The starting design, an antibody Fv, sat across the N-terminal loop and a neighbouring helix of its target, a PqqD family protein from Alphaproteobacteria. All complexes here were computer models, so the binding outcomes are predictions too, with nothing measured.

Target sequence: MTAPSFAPDTRLTQTVGVVAAEMDGETVMMDIDKGVYFAITGTGSQIWAAMDSPATLEEIVAELRREFDTSDVEDLERTVAEFVDKLLSNGLVTAAN

Starting design: VH: DVQLQESGPSLVKPSQTLSLTCSVTGDPLNFNTLSWIRKFPGNRLEYMGYVDKNGDANYNPSLKSRISITRDTSKNQYYLDLNSVTTEDTATYYCANFGLEYWGQGTLVTVSA VL: DIVLTQSPATLSVTPGNSVSLSCRASQSVSFWLHWYQQKSHESPRLLIKYADTLLSGIPSRFSGSGSGTDFTLSINSVETEDFGMYFCQQGGSSPPTFGGGTKLEIK

Predicted structure:
């Protein structure tokens, strides 16, 4: 069921071993092994938080549509997909079965 | 820099098990999940499956009864076993990361009596 | 499984001219279509994600377009290093599948 390249039905979850904290409206995440940290704000923090438990792209998008006025966003699914792809490439989220 | 390298026998007899190793070296970007892909003569590519960081695998249904993908985290190695091979399994075998952005060099495996 | 049909199978071109390669899916894959290049004796190289997003380090003469079932890879002013095989791959439905390839060769 899950596809290897990121797909709409890929279940995704925050990577174990990434430490995260909320600071001044930002989500700060650290990869302890590499000593590198990342900061995200706004909708990006919401997307990250949605993967605290395994979630698909469709579930994340549905949550964003419930929480925010997204009527002006022409291609929300693609926008979220590209952001999640960035999280994957930095090792901050991972595929889960 | 990141390198993936496939290794194993180049010749396997029909009905035997094809066994390959993928070794990952360097500073891999996202090798928590590793995939196997094969390319048949005639340029047809087939996605075979993956294994995640927890050792849980997912397989192409066309291979599900014959395939096993595993890992050894202590060695940064990943393994492909394909049982009961026939000449139709002759192909170049690749390992790759989850996003299929980084690929090994490939290894040709010929299945012949 | 989703079948990806690439055409033409072989495309002969003189360096400096532009080409377009077609990939057609048997059912919609939305934007989940990716393009790879494979030269002789090399591994596949990812060029474009999500139909039209060019990967870092790929020359700007490459571009992608399309959505749903019909996709195009364009190479503006082909250079000699561009000759080889080109594959499309869909990730919109499991299992992921590849097209049969287009061979780009010198005319």
């Amino acid at each position: 069921m899950t596809a290897p390249s990121f797909a709409p039905d890929t279940r995704l979850t925050q990577t174990v071993g990434v430490v995260a904290a909320e600071m001044d409206g930002e989500t700060v995440m650290m990869d302890i092994d590499k000593g590198v940290y990342f900061a995200i704000t706004g909708t990006g923090s919401q997307i990250w938080a949605a993967m605290d438990s395994p979630a698909t792209l469709e579930e994340i998008v549905a949550e964003l549509r419930r929480e925010f006025d997204t009527s002006d966003v022409e291609d929300l699914e693609r926008t979220v997909a590209e952001f999640v792809d960035k999280l994957l490439s930095n090792g901050l989220v991972t595929a889960a079965n | 820099d990141v390198q993936l390298q496939e290794s194993g026998p180049s010749l396997v007899k029909p009905s035997q098990t094809l066994s390959l190793t993928c070794s990952v070296t360097g500073d891999p970007l996202n090798f928590n999940t590793l995939s196997w892909i094969r390319k048949f003569p005639g340029n047809r590519l087939e996605y075979m499956g993956y294994v995640d960081k927890n050792g849980d695998a997912n397989y192409n249904p066309s291979l599900k009864s014959r395939i096993s993908i595993t890992r050894d985290t202590s060695k940064n190695q990943y393994y492909l076993d394909l049982n009961s091979v026939t000449t139709e399994d002759t192909a170049t075998y690749y390992c790759a990361n989850f996003g299929l952005e980084y690929w090994g060099q490939g290894t040709l495996v010929t299945v012949s009596a | 499984d989703i079948v990806l049909t690439q055409s033409p199978a072989t495309l002969s071109v003189t360096p400096g001219n532009s080409v377009s390669l077609s990939c057609r899916a048997s059912q919609s894959v939305s934007f989940w279509l990716h393009w790879y290049q494979q030269k002789s004796h090399e591994s596949p190289r990812l060029l474009i994600k999500y139909a039209d997003t060019l990967l870092s380090g790929i020359p700007s003469r490459f571009s992608g377009s399309g959505s749903g079932t019909d996709f195009t890879l364009s190479i503006n002013s082909v250079e000699t290093e561009d000759f080889g095989m080109y594959f499309c791959q869909q990730g919109g439905s499991s299992p992921p599948t590849f097209g049969g390839g287009t061979k780009l060769e010198i005319k």

Numbering runs sequentially along each chain, with no antibody scheme. Against the target's helix, light-chain Tyr50 hydrogen-bonded to Arg78 and Asp85, while light-chain Asp52 and Lys49 formed salt bridges with those two residues, respectively. Light-chain Trp32 covered the target's Phe6, Ala7, Pro8, Leu57 and Ala81, and heavy-chain Tyr47 and Phe98 rested on its Pro4.

After heavy-chain p.Phe98Ile and light-chain p.Asp52Glu/p.Gly92Tyr, the binder was predicted to bind tighter, and this variant became the current lead. Light-chain Tyr92 lay against the target's Pro8, which glycine had only grazed; aromatic rings stack well on proline. Light-chain Glu52 kept the Arg78 salt bridge and added packing there, despite nearing the target's acidic Asp75. Heavy-chain Ile98 held the target's Ser5 but gave up Pro4 and Ala95. The individual contributions could not be separated.

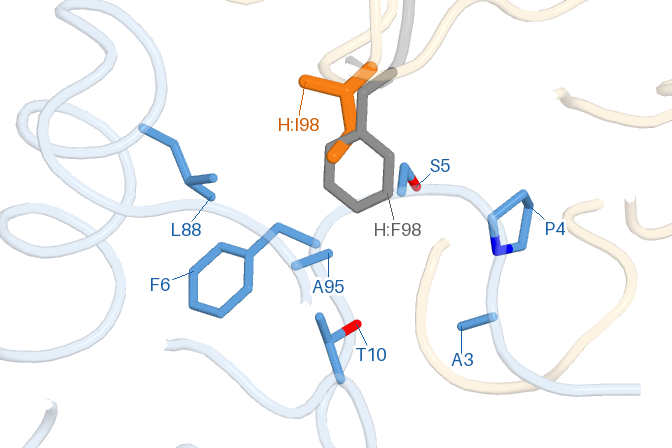
Heavy-chain p.Phe98Ile near target Pro4, Ser5 and Ala95, with the old side chain gray, the new one orange and target residues blue. Only one of the repeated predictions is pictured each time, with dashes for its possible hydrogen bonds; the text counts only contacts that most of the models share.

Basically, heavy-chain p.Gly99Thr with light-chain p.Gly91Thr pushed predicted binding upward, and both were carried forward. Where glycine had made no stable contact, heavy-chain Thr99 met the target's Asp85 and Leu88 and hydrogen-bonded to Ser89. Threonine's methyl and hydroxyl plausibly suited that mixed surface. Light-chain Thr91, like its predecessor, only skimmed the N-terminal loop.

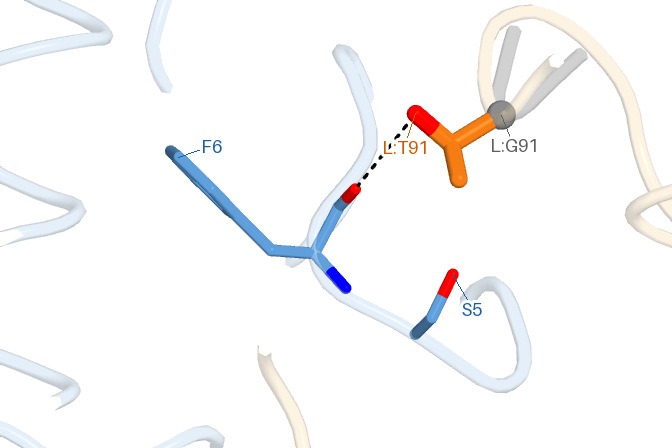
Light-chain p.Gly91Thr beside target Ser5 and Phe6.

With heavy-chain p.Pro28Leu/p.Leu29Thr and light-chain p.Trp32Tyr/p.Glu52Asp applied, modelled binding was reduced, so the current lead stayed. The pose moved. Heavy-chain Leu28 gained a backbone hydrogen bond to the target's Lys34, but heavy-chain Thr29 lost leucine's packing on Asp31 and Leu92. Light-chain Tyr32 traded the target's Phe6, Ala7 and Ala81 for a hydrogen bond to Glu77, and light-chain Asp52 kept only its salt bridge. Lost packing may have outweighed the new bonds.

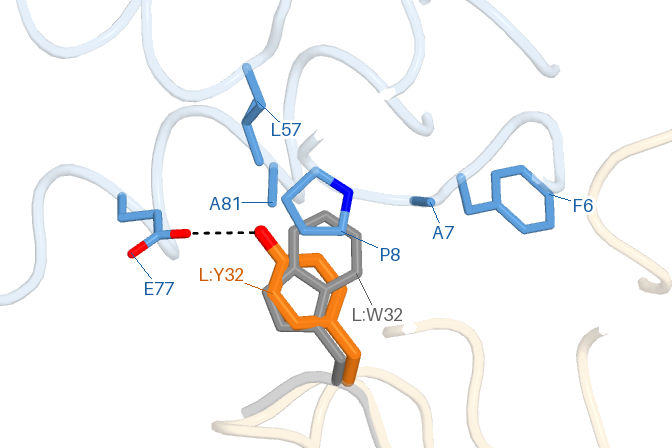
Light-chain p.Trp32Tyr among target Phe6, Pro8, Leu57, Glu77 and Ala81.

Heavy-chain p.Ala57Asn/p.Thr99Tyr with light-chain p.Tyr50Asn/p.Tyr92Met appeared severely detrimental to predicted binding and was dropped. No reliable complex emerged, so there were no new contacts to read. Light-chain Tyr50 had spanned the target's Phe6, Arg78, Ala81, Glu82 and Asp85, which a short asparagine could hardly cover. That made it a suspect, although two other contacting residues changed as well.

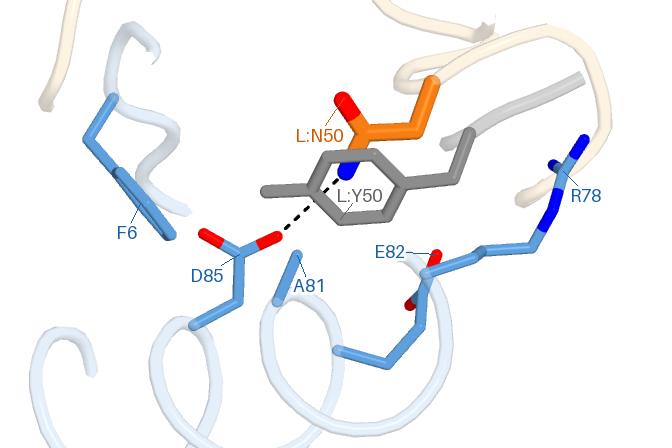
Light-chain p.Tyr50Asn with target Phe6, Arg78, Ala81, Glu82 and Asp85.

After light-chain p.Trp32Tyr/p.Glu52Ser, the binder was expected to bind more loosely, and neither edit was kept. Light-chain Tyr32 again covered less than tryptophan while bonding to the target's Glu77. Light-chain Ser52 offered Arg78 only a hydrogen bond, probably a poor exchange for a salt bridge plus packing.

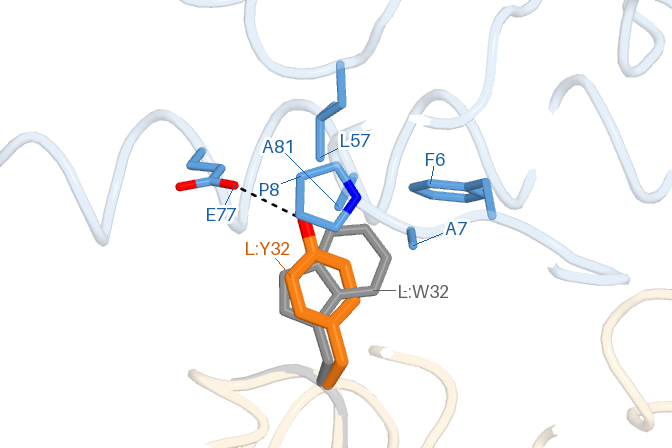
Light-chain p.Trp32Tyr facing target Phe6, Ala7, Pro8, Leu57, Glu77 and Ala81.

Heavy-chain p.Phe31Ile/p.Asn58Tyr with light-chain p.Trp32Tyr pushed computed binding upward, and this variant took over as the current lead. Heavy-chain Tyr58 packed on the target's Pro4, where asparagine had only brushed Met1 and Thr2. The pose shifted, bringing heavy-chain Tyr47 onto the target's Phe6, while heavy-chain Ile31 just reached Lys34. Light-chain Tyr32 retained the target's Pro8 and Leu57. Having appeared in two losing variants, that tyrosine was evidently workable with different accompanying edits.

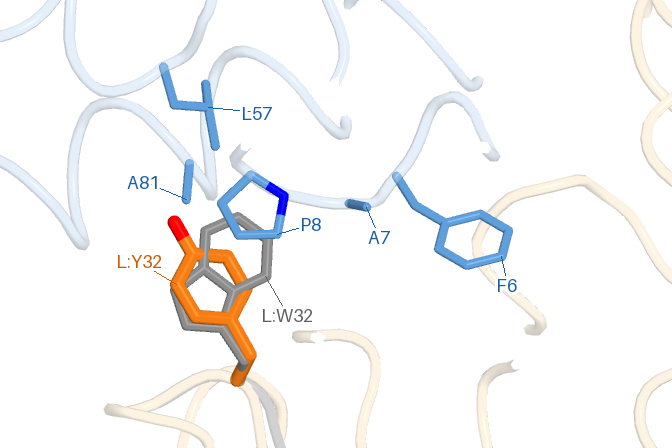
Light-chain p.Trp32Tyr near target Phe6, Pro8, Leu57 and Ala81.

With heavy-chain p.Asn32Gln/p.Leu34Trp/p.Ile98Val applied, predicted binding was reduced, leaving the current lead in place. Heavy-chain Gln32 lost asparagine's fit against the target's Gly91, and the shorter heavy-chain Val98 kept Phe6 but no longer reached Leu88. Heavy-chain residue 34 stayed out of contact, so any effect of its added bulk was presumably indirect.

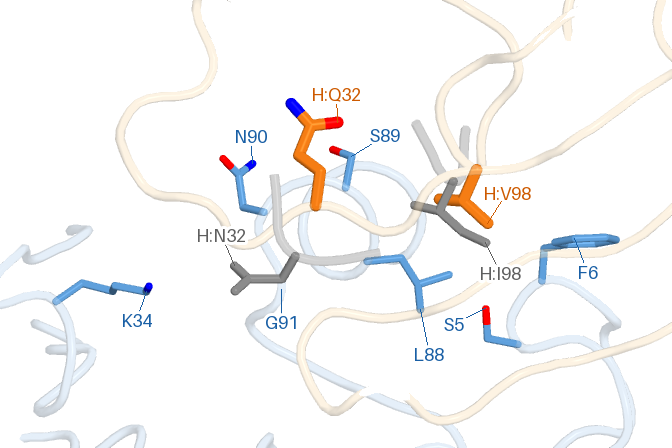
Heavy-chain p.Asn32Gln/p.Ile98Val with target Phe6, Leu88, Ser89 and Gly91.

Light-chain p.Tyr50Gln/p.Ser94Leu appeared highly detrimental to modelled binding and was discarded. Again there was no trustworthy pose. Glutamine can form hydrogen bonds but lacks the flat ring that had lain along the target's helix, and leucine might have crowded the target's Pro4, where serine had fitted. Either could have been responsible.

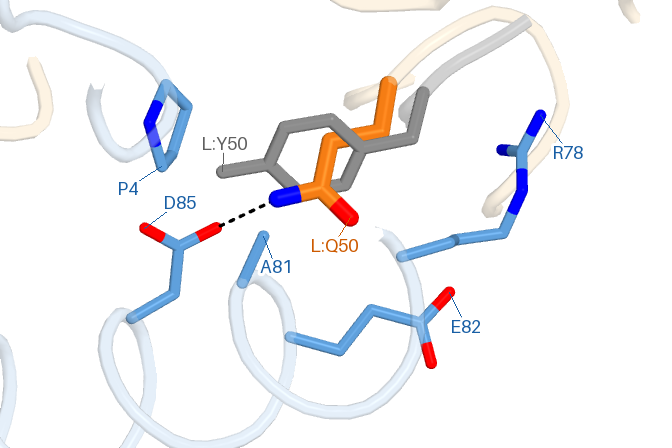
Light-chain p.Tyr50Gln with target Arg78, Ala81, Glu82 and Asp85.

After heavy-chain p.Asp52Thr and light-chain p.Tyr92Gln, the binder was predicted to bind far more loosely, and the current lead stood. Heavy-chain residue 52 was marginal before and after, whereas light-chain Gln92 lost the ring's packing on the target's Pro8. The pose slid, and heavy-chain Tyr47 left the target's Phe6. This suggested that a ring on Pro8 helped hold the binder in position.

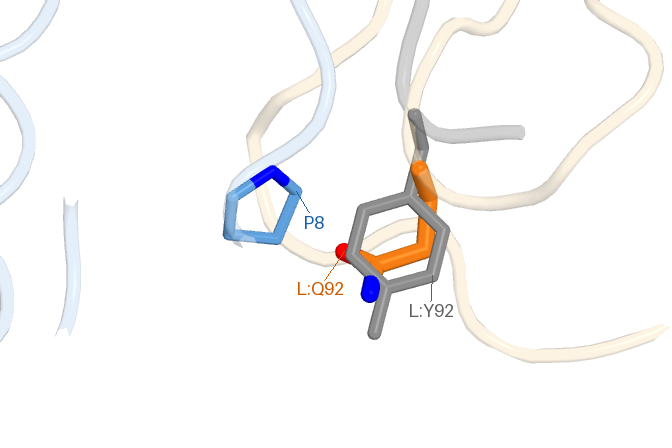
Light-chain p.Tyr92Gln beside target Pro8.

Basically, heavy-chain p.Asn30Met/p.Lys53Arg with light-chain p.Tyr50Trp pushed expected binding downward, so none was retained. Light-chain Trp50 preserved the helix packing but, lacking tyrosine's hydroxyl, lost the hydrogen bond to the target's Asp85. Heavy-chain Arg53 added a salt bridge to the target's Asp33 yet approached the positive Lys34, on which heavy-chain Met30 no longer packed. Heavy-chain Tyr47 and Ile98 also came off the target's Phe6.

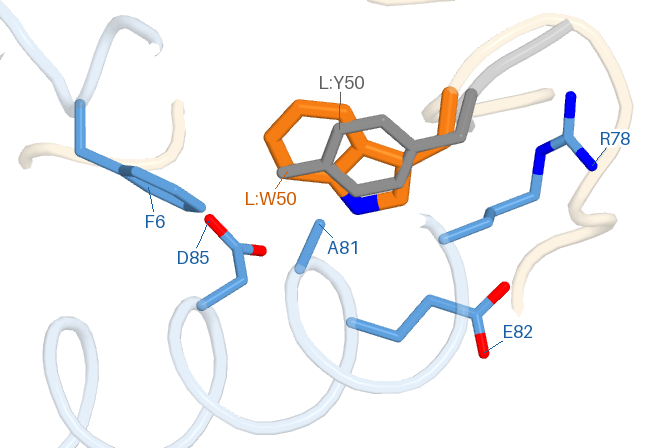
Light-chain p.Tyr50Trp against target Phe6, Arg78, Ala81, Glu82 and Asp85.

With heavy-chain p.Leu29Val/p.Asn30Arg/p.Lys53Ser and light-chain p.Thr53Ser applied, computed binding was reduced, and the variant was set aside. In a shifted pose, heavy-chain Val29 picked up the target's Lys34 and heavy-chain Arg30 moved to Asn90. Heavy-chain Ser53 bonded to the target's Thr94 but surrendered lysine's Asp31 salt bridge and Thr15 packing, a plausible cost. Light-chain Ser53 kept its hydrogen bond to the target's Glu82 without threonine's packing.

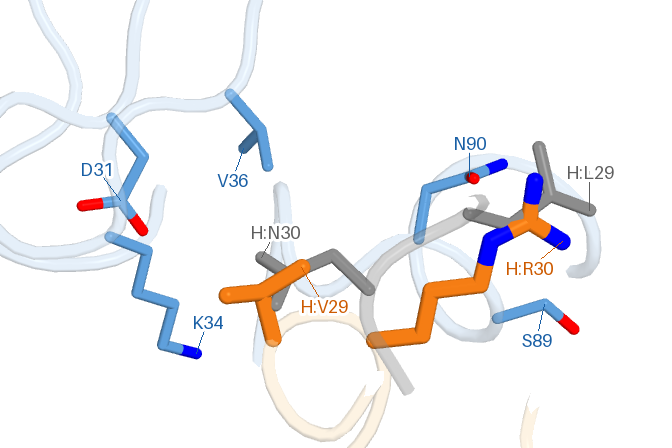
Heavy-chain p.Leu29Val/p.Asn30Arg near target Asp31, Lys34 and Asn90.

Heavy-chain p.Asn30Arg/p.Asp56Asn with light-chain p.Thr53Ser appeared inconsequential for predicted binding, and the current lead was unchanged. Heavy-chain Arg30 left the target's Lys34, heavy-chain residue 56 remained out of contact, and light-chain Ser53 still bonded to the target's Glu82. Since two of these edits also occurred in the previous variant, suspicion for that loss moved toward heavy-chain p.Lys53Ser or p.Leu29Val.

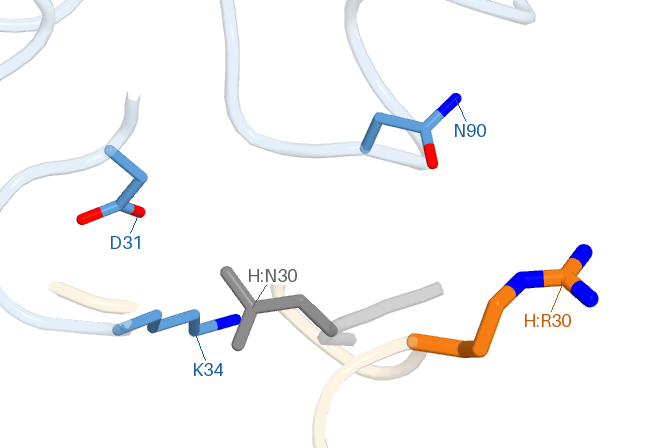
Heavy-chain p.Asn30Arg with target Asp31, Lys34 and Asn90.

After heavy-chain p.Tyr58His and light-chain p.Tyr32Leu/p.Thr53Leu, the binder was expected to bind much more loosely, and the edits were dropped. No dependable pose was found. The replaced tyrosines had covered the target's Pro4, Pro8 and Leu57, and leucine could not reproduce threonine's hydrogen bond to Glu82. Disturbing several footholds together may have been too much.

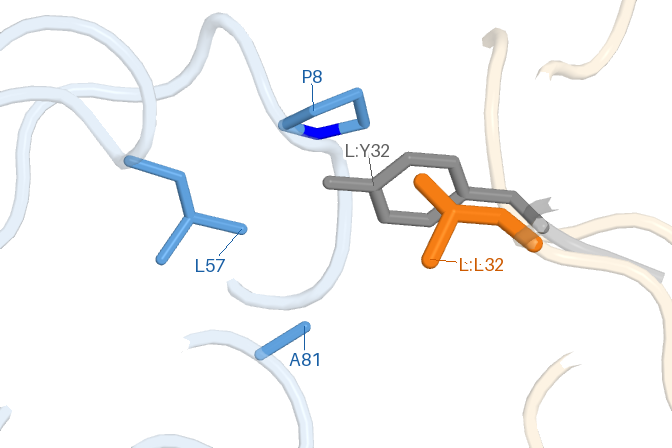
Light-chain p.Tyr32Leu laid onto the earlier design's pose, with target Pro8, Leu57 and Ala81.

Heavy-chain p.Asn54Ser/p.Asp56Gln with light-chain p.Glu52Asp/p.Ser94Tyr pushed modelled binding sharply downward, so the current lead remained. Neither new heavy-chain residue held the target, and light-chain Asp52 again lost packing on Arg78. Light-chain Tyr94 made less contact with the target's Pro4 than serine had, and the pose moved, pulling heavy-chain Tyr47 off Phe6. As with leucine at light-chain position 94, there may have been too little room.

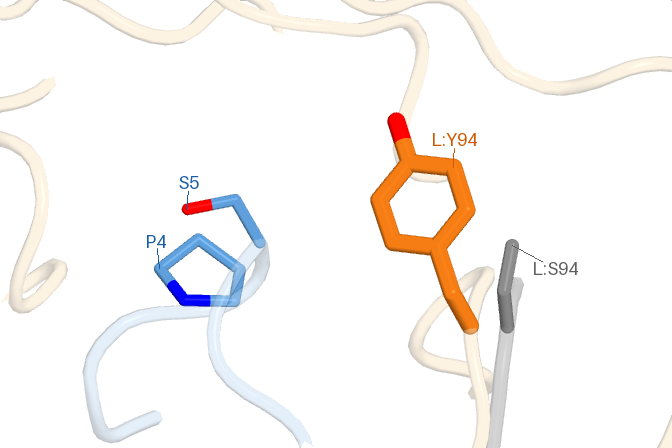
Light-chain p.Ser94Tyr beside target Pro4 and Ser5.

With heavy-chain p.Asn30Ala/p.Gly55Asp/p.Asp56Asn and light-chain p.Tyr92His applied, predicted binding was enhanced, making this the current lead. Light-chain His92 kept a ring on the target's Pro8. Heavy-chain Ala30 gave up packing on the target's Lys34, while heavy-chain Asp55 and Asn56 made little or no contact. The edited residues' contacts did not explain the gain, which may have come from neighbours: heavy-chain Asn32 now engaged the target's Ser89 backbone and Asn90, and heavy-chain Lys53 reached Gly91.

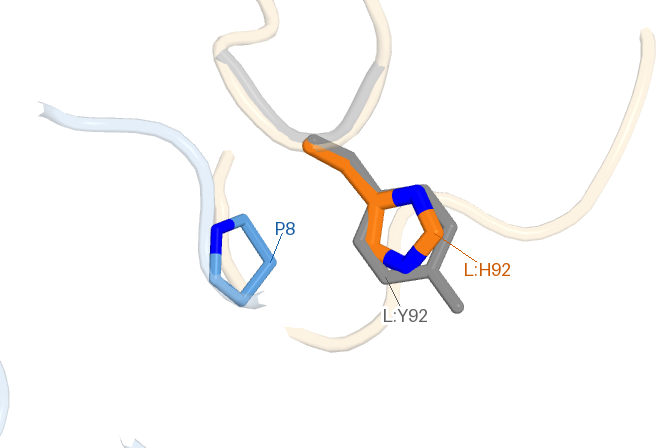
Light-chain p.Tyr92His against target Pro8.

Heavy-chain p.Ile98Asp with light-chain p.Glu52Asp appeared strongly detrimental to computed binding and was not kept. Heavy-chain Asp98 lost isoleucine's packing on the target's Phe6 and Ser89, and a charge beside Phe6 and Leu88 was probably costly to shield from water. Light-chain Asp52 once more retained the Arg78 salt bridge without the packing.

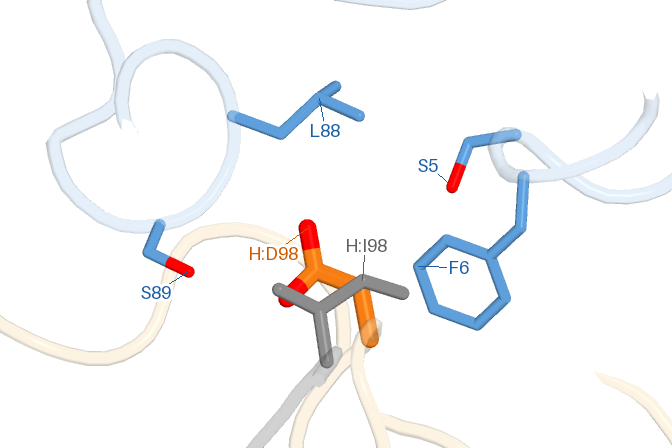
Heavy-chain p.Ile98Asp among target Ser5, Phe6, Leu88 and Ser89.

The best design overall was therefore the variant that introduced light-chain His92, with a confidently modelled interface and far better predicted binding than the start. It carried heavy-chain p.Asn30Ala/p.Phe31Ile/p.Gly55Asp/p.Asp56Asn/p.Asn58Tyr/p.Phe98Ile/p.Gly99Thr and light-chain p.Trp32Tyr/p.Asp52Glu/p.Gly91Thr/p.Gly92His.

Final design: VH: DVQLQESGPSLVKPSQTLSLTCSVTGDPLAINTLSWIRKFPGNRLEYMGYVDKNDNAYYNPSLKSRISITRDTSKNQYYLDLNSVTTEDTATYYCANITLEYWGQGTLVTVSA VL: DIVLTQSPATLSVTPGNSVSLSCRASQSVSFYLHWYQQKSHESPRLLIKYAETLLSGIPSRFSGSGSGTDFTLSINSVETEDFGMYFCQQTHSSPPTFGGGTKLEIK

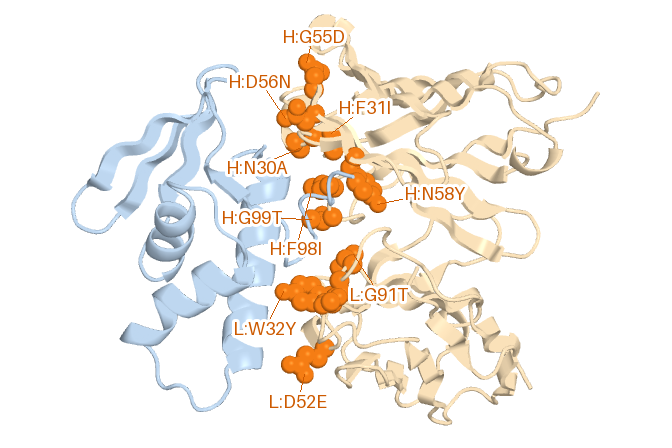
The whole final complex, with the target pale blue, the binder pale orange and side chains that differ from the start as orange spheres.

Because edits always came in groups, these preferences are inferences. Along the target's helix, the predictions favored light-chain Tyr50, supplying both a ring and a hydroxyl for Asp85, flanked by light-chain Lys49 for Asp85, Glu52 for Arg78, and threonine or serine at light-chain 53 for Glu82. Heavy-chain Thr99 added a compact contact on that helix.

On the target's N-terminal loop, they favored rings and nonpolar surface: aromatics at light-chain 32 and 92 around Pro8, heavy-chain Tyr58 on Pro4, and heavy-chain Tyr47, Tyr50 and Ile98 around Phe6. At the other edge, heavy-chain Asn32 fitted the target's Ser89 to Gly91, and heavy-chain Lys53 paired with Asp31. The predictions argued against replacing those light-chain rings with non-aromatic side chains, shortening light-chain Glu52, adding bulk at light-chain 94, or putting a negative charge at heavy-chain 98.